Mutations in a minibinder against 6-phosphogluconate dehydrogenase

The target was an NAD-binding 6-phosphogluconate dehydrogenase.

Target sequence: MKSDHIENINKSASHGTEKVGSRLSVTVIGLGPMGKAIVGAFLDKGYEVTVWNRTLSKADDLMAKGAMKASTVSEAITSNDLIVLSLTDYRAMYAIFEPISEQLTGKVIVNLSSDTPEKVREASEWLAERNAVQLTGGVLASPPGIGNKESVTLYSGPRKTFDDHQNILEVLTSTSYKGEDPGLAMLYYQLQIDVFWTAMLSNLHAVAVARANGITAEQLLAYVSDILSTMPKLLEFYAPRIDAGTHSGDVEKLAMGLASVEHVVQTSNEAGIDASLPAAVLDVFKRGVARGHAGDSFTSLIDMFQKH

Starting binder sequence: RRSGFSLDDMTSDERGFVFVFRIFFGNSDDVSEEELQKLFENFLKLFDFLYPDSKNREKVKEFIREEFEDEFLNS

All structures and binding effects described here were predicted by computation, not measured in a laboratory.

The first design had lysine in place of the binder's Arg2, a loop residue with no lasting target contact. According to the prediction, it held the target about equally well, and the starting design was retained. Lysine also stayed off the interface, which probably explains the lack of effect.

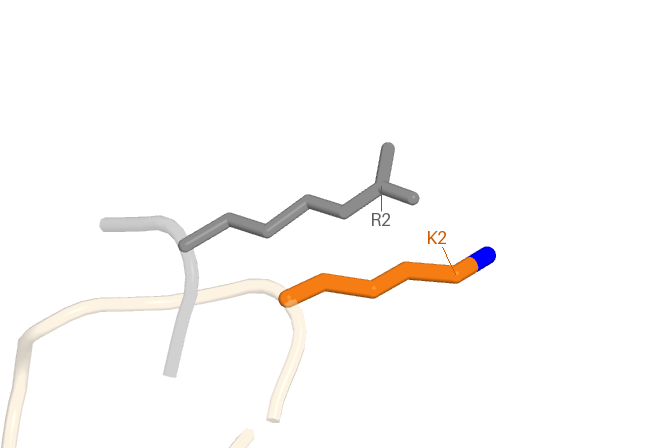
Lysine (orange) in place of Arg2 (gray), with no target residue (blue in close-ups) near enough to be drawn. In every panel, a dashed line is a polar contact in that particular model; some don't hold up in repeat predictions, and the text doesn't count them.

The next design put arginine in place of Glu35 and tyrosine in place of Leu46, both in the binder's second helix. Glu35 had formed a salt bridge with target Lys253, and Leu46 had rested on target Phe237. Together the mutations greatly loosened the predicted grip. Arg35 made no lasting contact, while Tyr46 touched the target's Phe237 and Val251 and hydrogen-bonded to its Arg241 and Asp250. Trading a salt bridge for like charges may have outweighed those bonds, but neither mutation was tried alone.

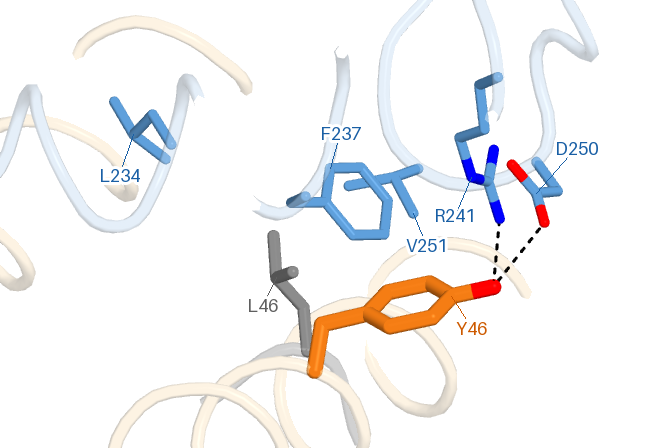
Tyrosine in place of Leu46, with target Leu234, Phe237, Arg241, Asp250 and Val251.

In the binder's first helix, serine went in place of Asp13 and leucine in place of Phe25. Asp13 had lain against target Ser229, and Phe25 had only grazed target Val251 and Met256. The swap gave a stronger predicted binder, which became the best design so far, and both mutations were carried forward. Ser13 still touched target Ser229 and added a hydrogen bond to its backbone, while Leu25 remained marginal. That bond is a plausible cause, although the two effects were not separated.

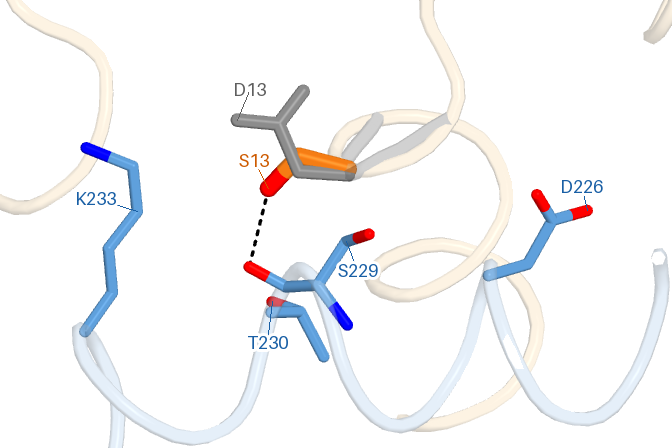
Serine in place of Asp13, with target Asp226, Ser229, Thr230 and Lys233.

Glutamine in place of Phe24 was then paired with phenylalanine in place of Leu36. In the best design so far, Phe24 of the first helix sat against target Tyr238 and Glu252, whereas Leu36 of the second had no lasting contact. The computed verdict was strongly destabilizing for binding. Gln24 kept Glu252 but lost Tyr238, and Phe36 stayed off the target. Binder Asn42 and Phe43 settled against target Asp250 and Val251, respectively. Losing the contact between aromatic rings was the likelier cost, though Phe36 may have contributed.

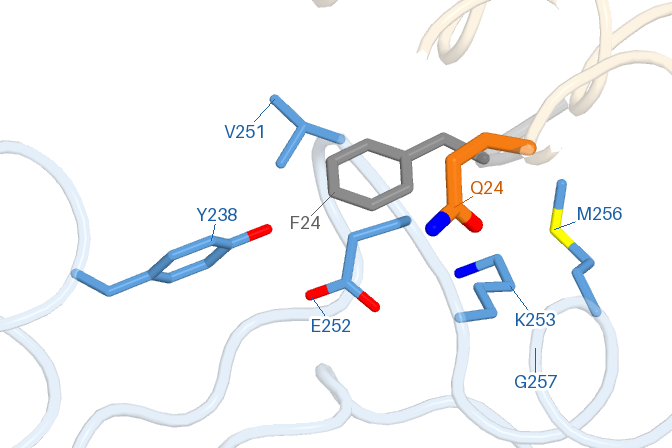
Glutamine in place of Phe24, with target Tyr238, Val251, Glu252, Lys253, Met256 and Gly257.

Another design combined arginine in place of Phe24, the neighbor of target Tyr238 and Glu252, with methionine in place of Tyr51. From a binder loop, Tyr51 had hydrogen-bonded to target Thr230 and leaned on target Lys233. The pair was predicted to reduce affinity sharply. Arg24 kept both neighbors and even hydrogen-bonded to Tyr238, but Met51 lost hold of the target, and binder Ser13 no longer sat snugly against target Ser229. Methionine lacks tyrosine's ring and hydroxyl, and burying arginine's charge is costly, so either could have been responsible.

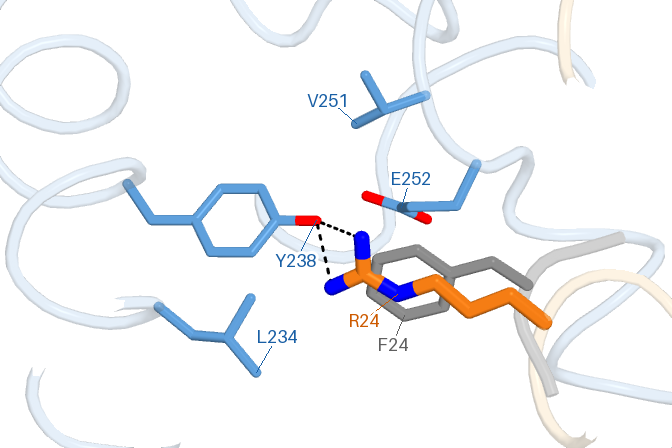
Arginine in place of Phe24, with target Leu234, Tyr238, Val251 and Glu252.

Tryptophan was tried in place of Phe17, a first-helix residue that only brushed target Thr230. The modelled binder was about as good at holding the target, and the mutation was not kept. The larger ring lay against target Thr230 and Leu234, and binder Val20, Phe24 and Leu50 gained contacts. However, binder Ser12 and Ser13 lost their hydrogen bonds to target Ser229, so gains and losses may have cancelled.

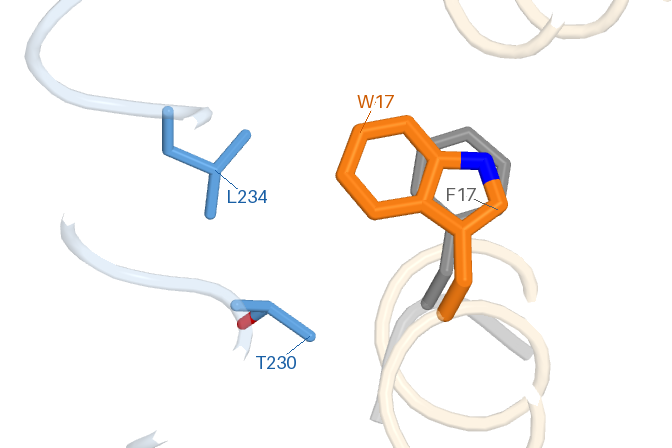
Tryptophan in place of Phe17, with target Thr230 and Leu234.

Next came aspartate in place of Val31 and glycine in place of Leu39. Val31, in a binder loop, had touched target Met256, and Leu39, in the second helix, had nestled among target Asp250, Val251, Lys253 and Met256. Adding these mutations to the best design so far loosened its predicted grip severely. Asp31 made no lasting contact, Gly39 only grazed Asp250, and binder Asn27 left target Ala259. Stripping nonpolar cover from Met256 probably hurt, and glycine may also have weakened the helix.

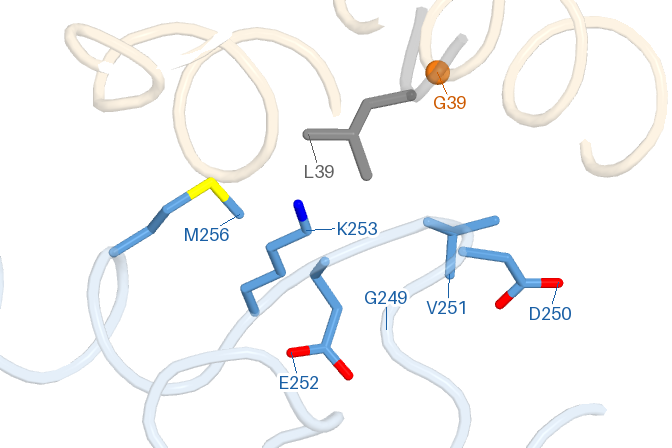
Glycine in place of Leu39, with target Gly249, Asp250, Val251, Glu252, Lys253 and Met256.

Leucine in place of Phe24, on its own, replaced the binder ring that lay against target Tyr238 and Glu252. This left a weaker predicted binder. Leu24 kept only Glu252, and binder Val20 lost target Leu234. Nonpolar character alone seemed insufficient here, perhaps because reaching Tyr238 takes a longer side chain.

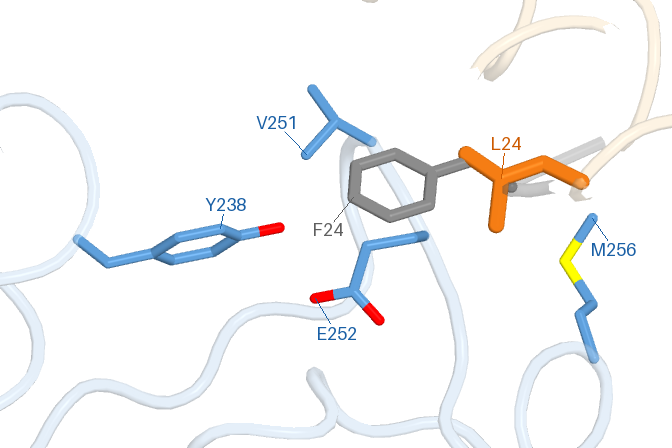
Leucine in place of Phe24, with target Tyr238, Val251, Glu252 and Met256.

The following design had tryptophan in place of Glu35, the binder's salt-bridge partner for target Lys253. It was computed to be strongly destabilizing for binding. Trp35 lay against target Lys253 and Met256 without pairing charges. Binder Val31 lost Met256, and binder Leu39 lost target Asp250 and Lys253. The bulky ring probably disturbed its neighbors besides removing the salt bridge.

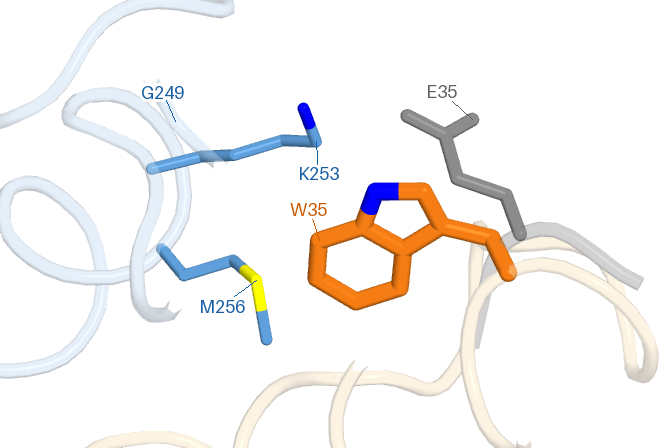
Tryptophan in place of Glu35, with target Gly249, Lys253 and Met256.

Phenylalanine then went in place of Leu39, which had fitted among target Asp250, Val251, Lys253 and Met256. Predicted affinity fell steeply. Phe39 lost Val251 while keeping the others, and the binder shifted on the target. Taken with the glycine design, this suggested a site sized for leucine.

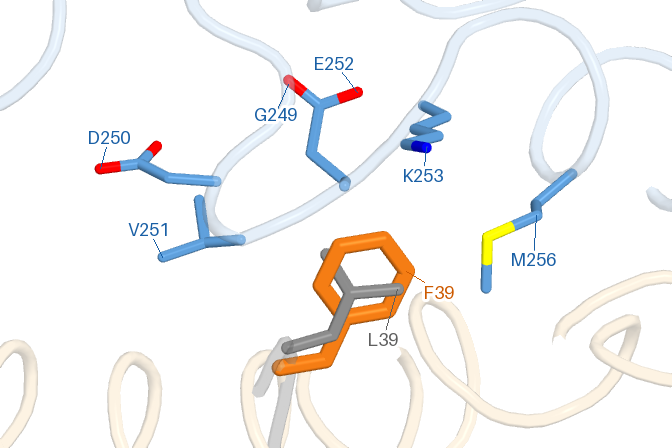
Phenylalanine in place of Leu39, with target Gly249, Asp250, Val251, Glu252, Lys253 and Met256.

Leucine in place of Phe24 returned alongside tryptophan in place of Leu25. Phe24 had contacted target Tyr238 and Glu252, while Leu25 had skimmed target Val251 and Met256. According to the prediction, this design held the target less well. Leu24 again lost Tyr238 but made a backbone hydrogen bond with target Gly257. Trp25 touched Met256 and hydrogen-bonded to the backbone of Val251. The binder's backbone also gained bonds from Ile23 to target Ser260 and from Gly26 and Asn27 to Met256, while binder Asn27 lost target Ala259 and binder Phe49 lost target Phe237. The new bonds apparently could not repay the lost nonpolar contacts.

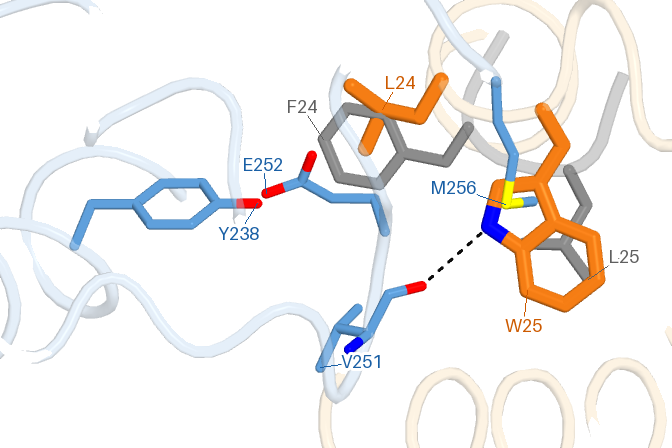
Leucine in place of Phe24 and tryptophan in place of Leu25, with target Tyr238, Val251, Glu252 and Met256.

Tyrosine was put in place of Phe43, a second-helix residue in faint contact with target Val251. The predicted grip was essentially unchanged, and the best design so far stood. Tyr43 sat more firmly on Val251, but binder Phe49 lost target Phe237, possibly offsetting the gain.

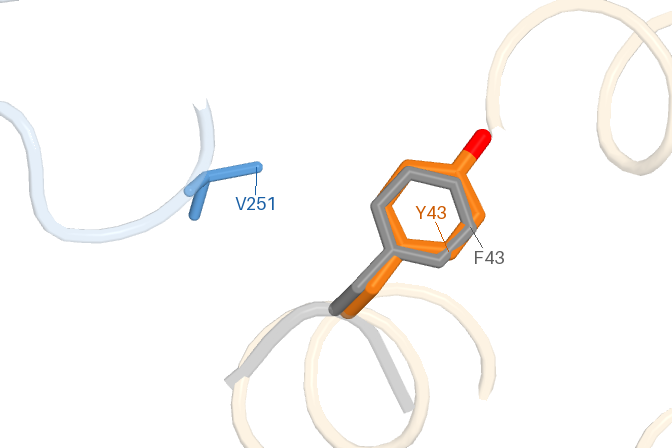
Tyrosine in place of Phe43, with target Val251.

Lysine in place of Arg15 changed a first-helix residue that had formed a salt bridge with target Asp226. The swap left a roughly equal predicted binder and was not carried forward. Lys15 still touched Asp226 without the bridge, so a nearby positive charge may have been enough.

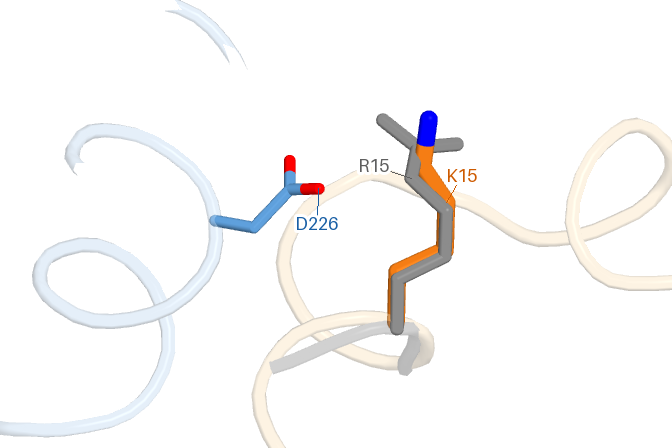
Lysine in place of Arg15, with target Asp226.

Asparagine was put in place of Phe43, the binder ring that only brushed target Val251. The computed verdict was stabilizing for binding, and the mutation was kept. Asn43 hydrogen-bonded to the backbone of Val251. Binder Asn42 settled against target Asp250 and binder Leu46 against Val251, though binder Leu39 lost Asp250. The small amide probably satisfied a backbone group that neither ring had engaged, while letting the helix sit closer.

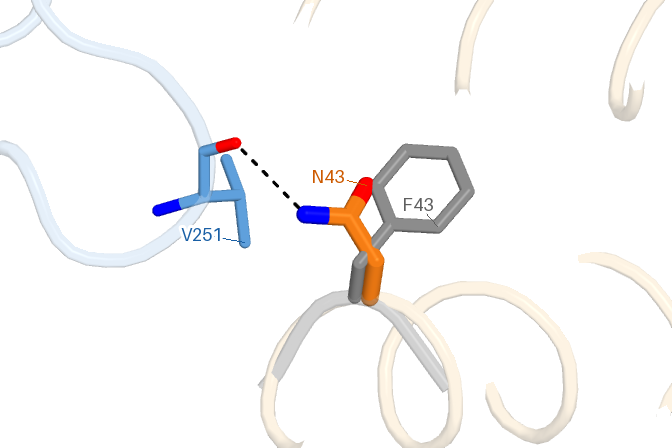
Asparagine in place of Phe43, with target Val251.

That design was the best overall and was predicted to bind better than the start. It carried serine in place of Asp13, leucine in place of Phe25 and asparagine in place of Phe43.

Final binder sequence: RRSGFSLDDMTSSERGFVFVFRIFLGNSDDVSEEELQKLFENNLKLFDFLYPDSKNREKVKEFIREEFEDEFLNS

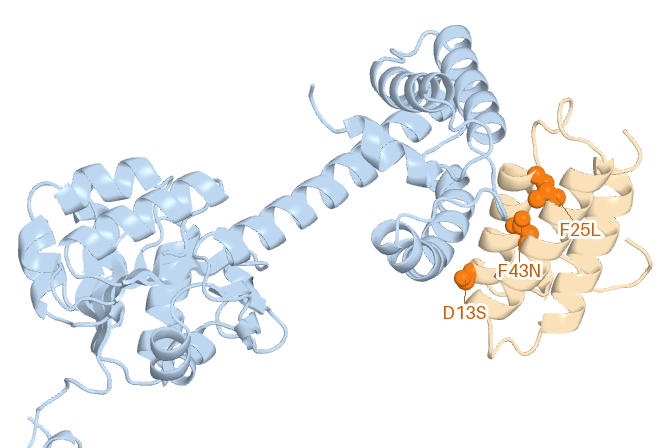
The whole final complex, with the target pale blue, the binder pale orange and the side chains that differ from the start as orange spheres.

In the confidently modelled final interface, the predictions favored polar binder residues facing target Asp226 and Ser229: serine at positions 12 and 13, and arginine or lysine at 15. Nonpolar binder residues covered the neighboring helical surface, with Phe19 on target Ile227, Val20 on target Leu234, Leu46 and Phe49 on target Phe237, and Leu50 and Tyr51 on target Lys233. Around the target loop from Asp250 to Lys253 and nearby Met256, they favored phenylalanine at binder position 24, a nonpolar residue such as valine at 31, leucine at 39, and asparagines at 42 and 43 to bond with the target backbone. Glutamate remained the preferred residue at binder position 35, although its salt bridge was not among the final contacts.

The predictions disfavored leucine at position 24, tryptophan at 35 and phenylalanine at 39. Less certainly, because these mutations came in pairs, they disfavored polar residues at 24, aspartate at 31, arginine at 35, glycine at 39 and methionine at 51. Extra hydrogen bonds or bulk brought no predicted benefit in designs that gave up the residues at 24, 35 or 39.